Student: The target is a DUF2267 domain-containing protein from Desulfocurvibacter africanus. Its site spans helices and loops.

Target sequence: MSKISPFEQALINSMDWMREVQEELDLDEQNTYECLRAVLQALRDRLPVAEAATLGGKLPMVVRGIFYGGWTPARSVDVSGEDFLGDVANMLQNADGLEADPEQVARSVLRVLGRRLPKPDLDLIAEASPAMIRELLAA

Starting nanobody, numbered sequentially: QVQLQESGGGLVQPGGSLRLSCAASGFTISKHFMRWYRQAPGEEREFVAFILGSTGYTNYADSVKGRFTISRDNGKNTLYLQMNSLKPEDTAVYFCVANLGVTDASWGQGTQVTVSS

Predicted starting complex, target first:
Amino acid sequence: MSKISPFEQALINSMDWMREVQEELDLDEQNTYECLRAVLQALRDRLPVAEAATLGGKLPMVVRGIFYGGWTPARSVDVSGEDFLGDVANMLQNADGLEADPEQVARSVLRVLGRRLPKPDLDLIAEASPAMIRELLAA
Amino acid sequence: QVQLQESGGGLVQPGGSLRLSCAASGFTISKHFMRWYRQAPGEEREFVAFILGSTGYTNYADSVKGRFTISRDNGKNTLYLQMNSLKPEDTAVYFCVANLGVTDASWGQGTQVTVSS
């Protein structure tokens, strides 16, 4: 009787997470990846460094890699939730061939995040987030 | 039933101005992601500008930034594109686009803008 290796389990956990996002969005895998990246990276940039690092540590390995991709921590603070959806919109506009509604994308990705994140961690992230993001996480 | 009707296109000289309108029915534009696209003959459709539904955040293609302004009048359920300092390169059919679902986009029929000397 064999056990799944730690590497296989990490991949399975990441695939399950990403598949749930895909189901919420009803998109193909490539477009799901672009939406996930846009929302996670925009969220990362709106959190204080300590809270962003804590959130990253709770994500499955591949999703964590996406979340940390291109991160410049000195620029992680933002003052407005309106800029969050704008950042998502701008990132999605730059994704080749993806014409998705940024607000609906953000709601779907954050809903999955809210379901998968342990309650204490979700509360920490919500409290550290600008009001717009906090409201999206509560939905 | 969802409908988008563009108007305000026409023939204009370089440096001139036009204001395009997109009257929406069957849904409320203030709750939806709205865009303008354009298509020149023999070219693929090109993004021009967007406005986010609830926040009103806007952005533009680099080629029109500073010359074009997207806006909306929620009372009239109408999207606008104010086009200033028009160039021959702006000649195209301009389309109003609304997202009703994540990727469920509704397109208008388009309005022709021609900029010629």

Tutor: All structures and binding effects here are computed, not measured. Each mutant builds on the incumbent, the best design so far, and is judged against it.

Student: Binder CDR2's Leu52 rests on target Leu85 and Pro102, and Ser54 hydrogen-bonds to target Glu103. Tighter or looser after p.Leu52Tyr + p.Ser54Gly?

Tutor: Much looser, by prediction, with no reliable pose. Tyrosine may crowd the hydrophobic patch, and glycine has no hydroxyl for the glutamate.

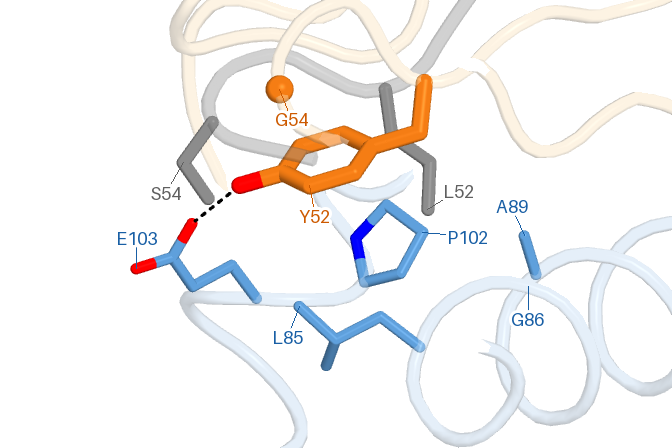
p.Leu52Tyr + p.Ser54Gly near target Leu85, Pro102 and Glu103, with old side chains gray, new ones orange and target residues blue. Each close-up shows one of several predicted models, with close polar atoms joined by dashes; the description keeps to bonds found in a majority of the models.

Student: In CDR3, Val102 hydrogen-bonds backbone to backbone with target Asp101, while Ala105 has no steady partner. Does p.Val102Ile + p.Ala105Lys help or hurt?

Tutor: It helps in the model and becomes the incumbent. Ile102 keeps that bond and reaches target Leu25 and Gln104, while Lys105 salt-bridges target Glu99. Extra packing and charge pairing could both contribute.

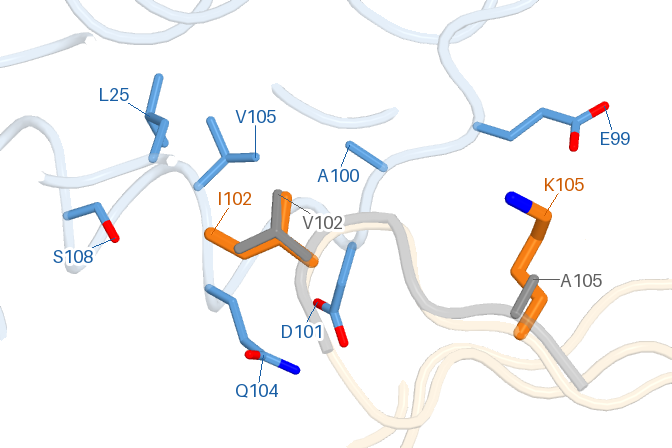
p.Val102Ile + p.Ala105Lys near target Leu25, Glu99 and Gln104.

Student: CDR2's Phe50 touches target Ala89. CDR3's Asn99 bonds to target Glu99's backbone, and Thr103 meets target Ala100. Where does p.Phe50Tyr + p.Asn99Leu + p.Thr103Ser land?

Tutor: Far below the incumbent, as predicted. Tyr50 hydrogen-bonds to target Gly86 and Asn90, but binder Tyr57 loses its Asn90 bond, perhaps through competition. Leu99 trades its bond for packing, and Ser103 only grazes the target.

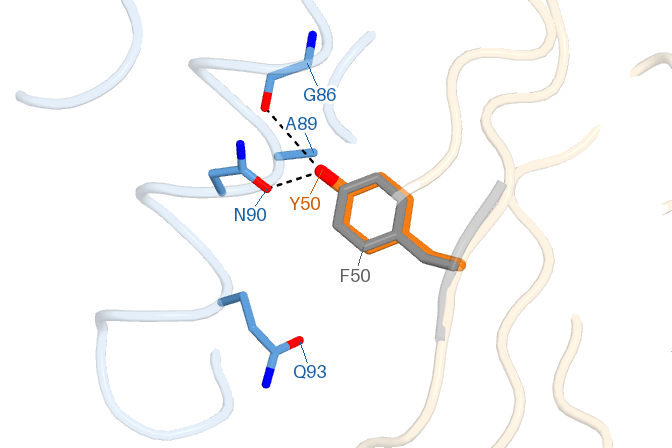
p.Phe50Tyr near target Gly86, Ala89 and Asn90.

Student: Besides Phe50 on target Ala89, CDR2's Tyr57 covers target Asp83 and Gly86 and bonds to Asn90. CDR3's Gly101 brushes target Asp101 and Gln104. How would you label p.Phe50Asp + p.Tyr57Asn + p.Gly101Leu?

Tutor: Highly detrimental, by computation, with no dependable pose. Replacing two rings with small polar groups probably strips packing from the helix.

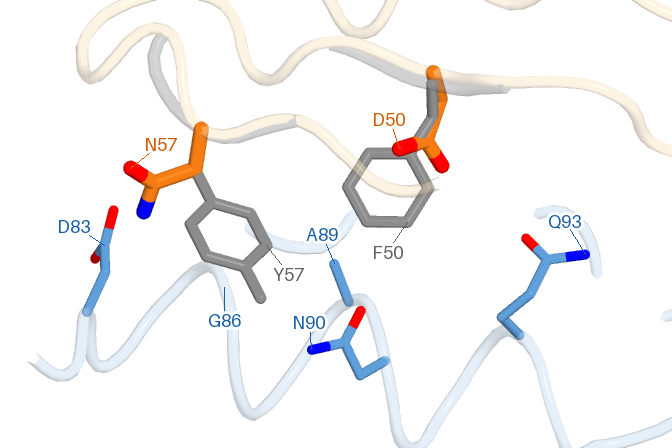
p.Tyr57Asn + p.Phe50Asp near target Gly86, Ala89 and Asn90, overlaid on the earlier pose.

Student: CDR1's Arg35 grazes target Glu99, which binder Lys105 salt-bridges. Weaker or stronger with p.Arg35Asn + p.Lys105Leu?

Tutor: Much weaker, the model says, and it finds no convincing pose. Losing two positive charges beside an acidic loop may be why.

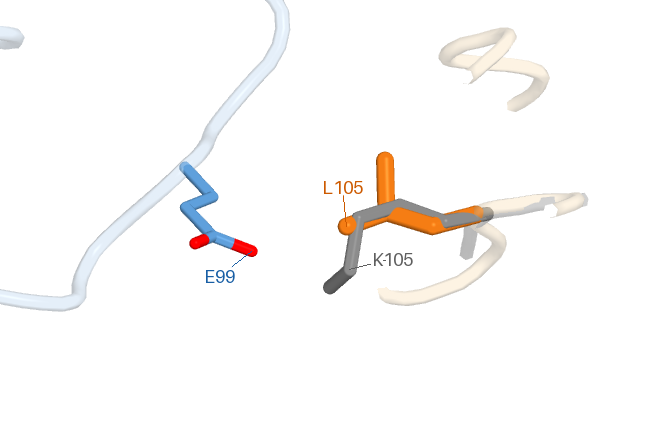
p.Lys105Leu near target Glu99, overlaid on the earlier pose.

Student: Binder Leu52 touches target Leu85, Ala89 and Pro102, and Asn99 still bonds to target Glu99's backbone. Is p.Leu52Ile + p.Asn99Leu worth pursuing?

Tutor: Yes, it is predicted to bind better and takes over. Ile52 keeps Leu85 and Pro102, while Leu99 makes only light contact. Binder Arg35 gains a bond to target Gln93, and framework Tyr37 meets target Glu99, so the benefit may be indirect.

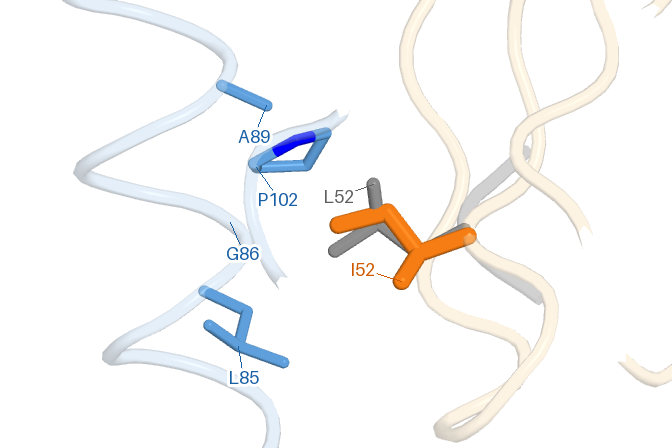
p.Leu52Ile near target Leu85, Ala89 and Pro102.

Student: CDR1's Phe33 lies across target Ala100, Asp101 and Pro102. Binder Ile102 touches target Leu25 and Gln104 and bonds to Asp101. Tighter or looser after p.Phe33Ser + p.Ile102Val?

Tutor: Far looser, by prediction. Ser33 hardly reaches the loop, and Val102 still packs but loses the backbone bond. The ring may help seat this region.

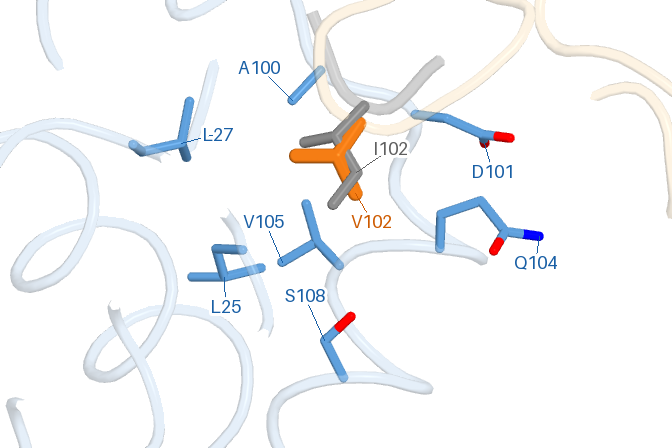
p.Ile102Val near target Leu25, Asp101 and Gln104.

Student: CDR1's Thr28 has no steady contact, and CDR3's Leu100 skims target Gln104. How do you rate p.Thr28Ala + p.Leu100Phe?

Tutor: Neutral in the model, so the incumbent stays. Neither new side chain engages the target steadily, which likely explains it.

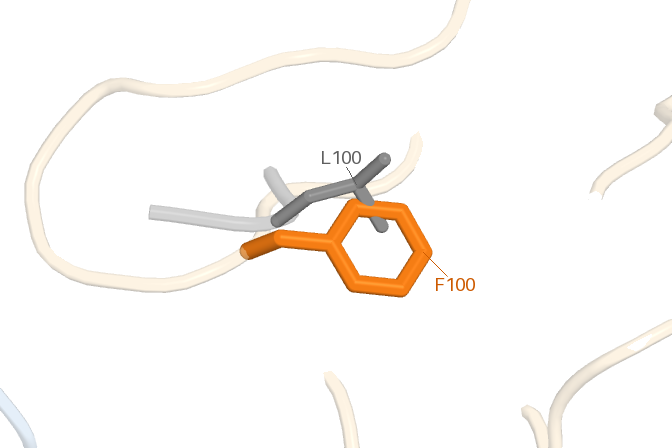
p.Leu100Phe, with no target residue close enough to draw.

Student: CDR1's Lys31 has no steady partner, Phe33 covers target Ala100 through Pro102, and Leu100 skims target Gln104. Where does p.Lys31Ser + p.Phe33Tyr + p.Leu100His land?

Tutor: Above the incumbent in predicted binding, so it carries forward. Tyr33 covers the same residues, while Ser31 and His100 make no lasting contact. The contacts don't explain the gain.

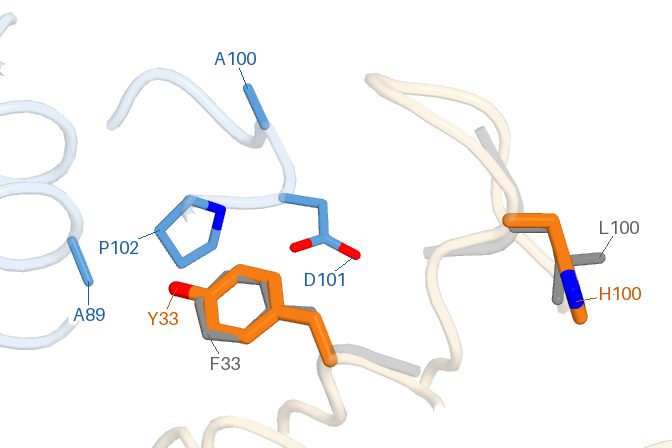
p.Phe33Tyr + p.Leu100His near target Ala100, Asp101 and Pro102.

Student: Binder Tyr33 now covers that loop, and CDR2's Asn59 hydrogen-bonds to target Asn90. Which label fits p.Tyr33Lys + p.Asn59Ser?

Tutor: Strongly detrimental, by computation, with no trustworthy pose. Lysine lacks a flat packing face, and serine may fall short of Asn90.

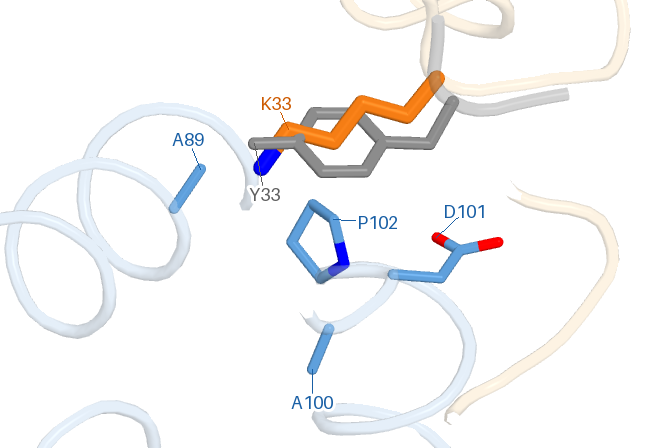
p.Tyr33Lys near target Ala100, Asp101 and Pro102.

Student: Binder Tyr33 and Ile52 share target Pro102, with Ile52 also on Leu85. Weaker or stronger with p.Tyr33Leu + p.Ile52Leu?

Tutor: Predicted much weaker, without a settled pose. Leu52 works in earlier designs, so I suspect the missing ring.

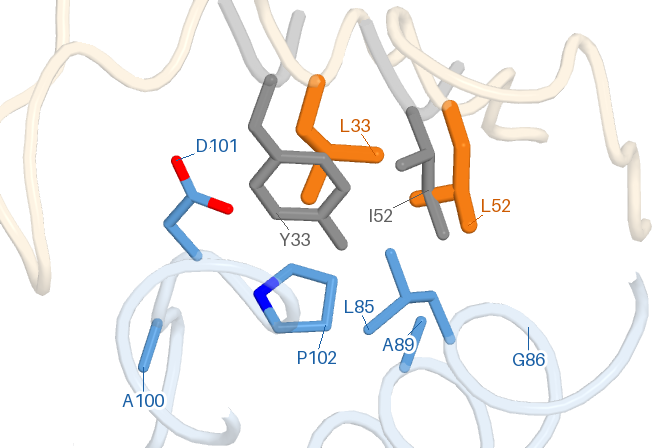
p.Ile52Leu + p.Tyr33Leu near target Leu85, Ala100 and Pro102.

Student: Binder Phe50 meets target Ala89, while Ile102 touches target Leu25 and bonds to Asp101. Is p.Phe50Ala + p.Ile102Asp worth pursuing?

Tutor: No, computed binding is far worse and the pose uncertain. Alanine probably leaves a gap, while aspartate puts negative charge beside a leucine and another aspartate.

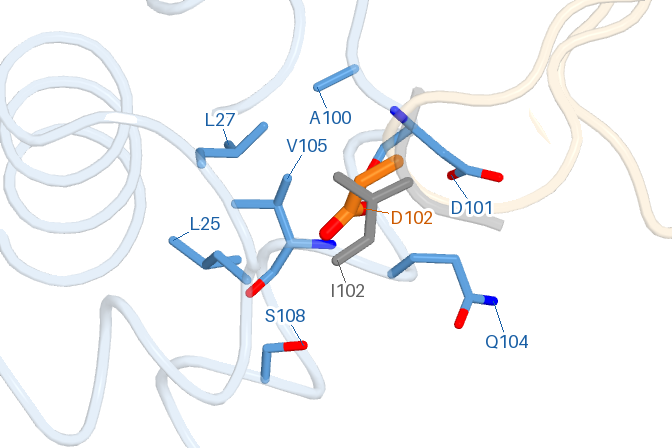
p.Ile102Asp near target Leu25 and Asp101, overlaid on the earlier pose.

Student: Binder Tyr33 spans target Ala100 through Pro102, and Tyr57 contacts target Asp83, Gly86 and Asn90. Tighter or looser after p.Tyr33Met + p.Tyr57Asn?

Tutor: Much looser, the model predicts. Met33 retains only Pro102, and Asn57 barely reaches the target, losing the Asn90 bond. Both seem to cover too little surface.

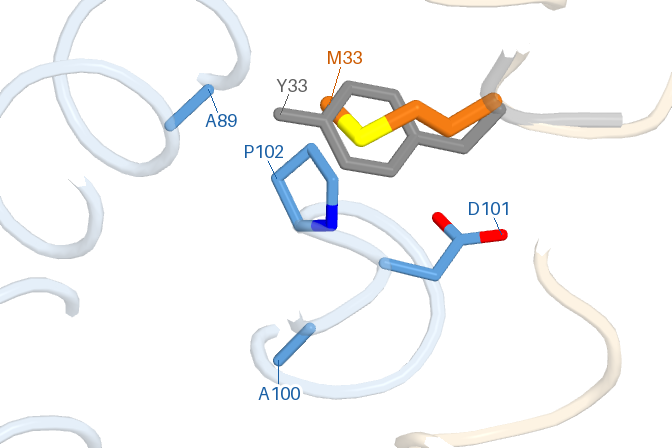
p.Tyr33Met near target Ala100, Asp101 and Pro102.

Student: Binder Ile52 touches target Leu85 and Pro102, Leu99 meets target Ala100 and Asp101, and Ile102 meets target Leu25. Does restoring the originals, p.Ile52Leu + p.Leu99Asn + p.Ile102Val, help or hurt?

Tutor: It hurts predicted binding. Leu52 and Val102 keep the same partners, and Asn99 regains its bond to target Glu99, but binder Arg35 loses target Gln93. That exchange may be unfavorable, though no substitution is isolated.

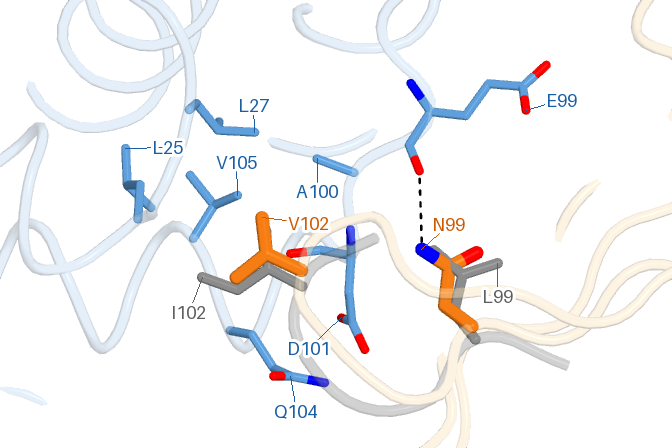
p.Ile102Val + p.Leu99Asn near target Leu25, Glu99 and Asp101.

Student: Binder Tyr57 and Asn59 both bond to target Asn90, and Leu99 lies on target Ala100 and Asp101. Where does p.Tyr57Leu + p.Asn59Lys + p.Leu99Phe land?

Tutor: Far below the incumbent, by prediction. Leu57 keeps only target Asp83, which Lys59 salt-bridges, and Phe99 adds contact with target Glu99. These gains apparently cannot offset losing both Asn90 bonds and binder Arg35's bond to target Gln93.

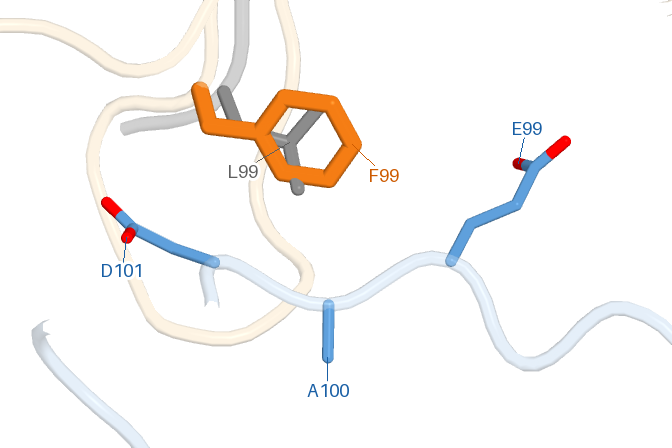
p.Leu99Phe near target Glu99, Ala100 and Asp101.

Student: Binder Tyr33 covers target Ala100 through Pro102, and Gly101 brushes target Asp101 and Gln104. Your label for p.Tyr33Ser + p.Gly101Arg?

Tutor: Very detrimental in the model. Ser33 hydrogen-bonds to target Asp101, while Arg101 only grazes it. A hydrogen bond seems a poor replacement for the ring's packing.

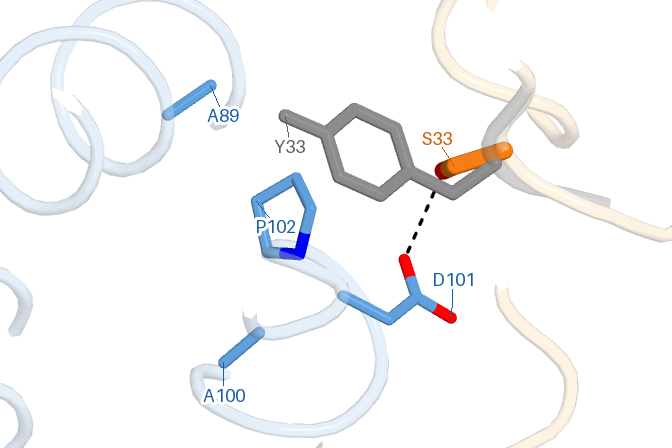
p.Tyr33Ser near target Ala100, Asp101 and Pro102.

Student: CDR2's Thr55 touches target Met132, Gly101 skims the target, and Lys105 salt-bridges target Glu99. Weaker or stronger with p.Thr55His + p.Gly101Asp + p.Lys105Gln?

Tutor: Much weaker, as computed. His55 meets target Glu82, the binder's Asp101 forms a backbone bond with the target's Asp101, and Gln105 only hydrogen-bonds to Glu99. Binder Tyr33 slips off target Ala100 and Asp101, and Ser54 loses target Glu103. A more negative CDR3 may shift the fit against this acidic loop.

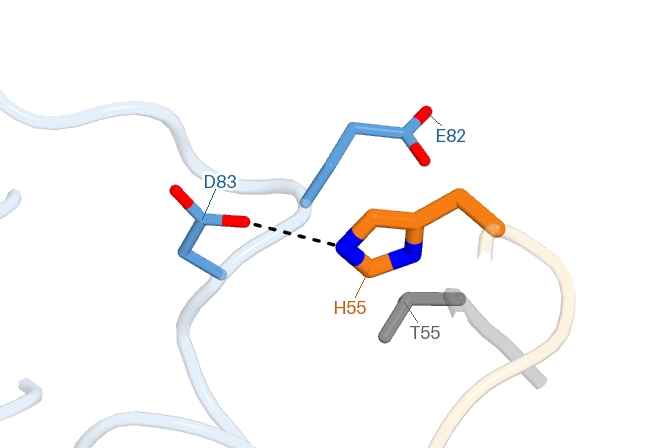
p.Thr55His near target Glu82 and Asp83, with the old binder overlaid on the new pose.

Student: Which design comes out best?

Tutor: The one carrying p.Lys31Ser + p.Phe33Tyr + p.Leu52Ile + p.Asn99Leu + p.Leu100His + p.Val102Ile + p.Ala105Lys. It is predicted to bind far better than the start, with a confidently modelled interface.

Final sequence: QVQLQESGGGLVQPGGSLRLSCAASGFTISSHYMRWYRQAPGEEREFVAFIIGSTGYTNYADSVKGRFTISRDNGKNTLYLQMNSLKPEDTAVYFCVALHGITDKSWGQGTQVTVSS

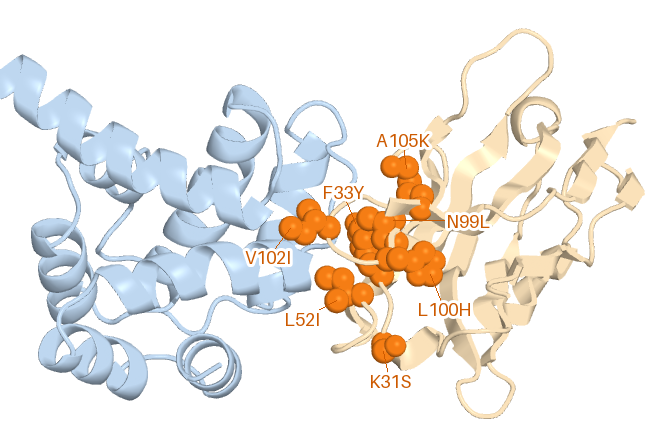
The whole final complex, with target pale blue, binder pale orange and changed side chains as orange spheres.

Student: So what does this target want?

Tutor: The predictions favor an aromatic ring at binder position 33 over target Ala100 through Pro102, Phe50 against target Ala89, and aliphatic side chains at binder 52, 99 and 102, best as isoleucine, leucine and isoleucine. They favor hydrogen bonds from Tyr57 and Asn59 to target Asn90, Arg35 to target Gln93 and Ser54 to target Glu103, with Lys105 pairing with target Glu99. Binder positions 28 and 100 look tolerant.

They disfavor removing the rings at 33, 50 or 57, tyrosine at 50 or 52, replacing Gly101, and making CDR3 more negative. Since substitutions always come in groups, each positional preference remains an inference.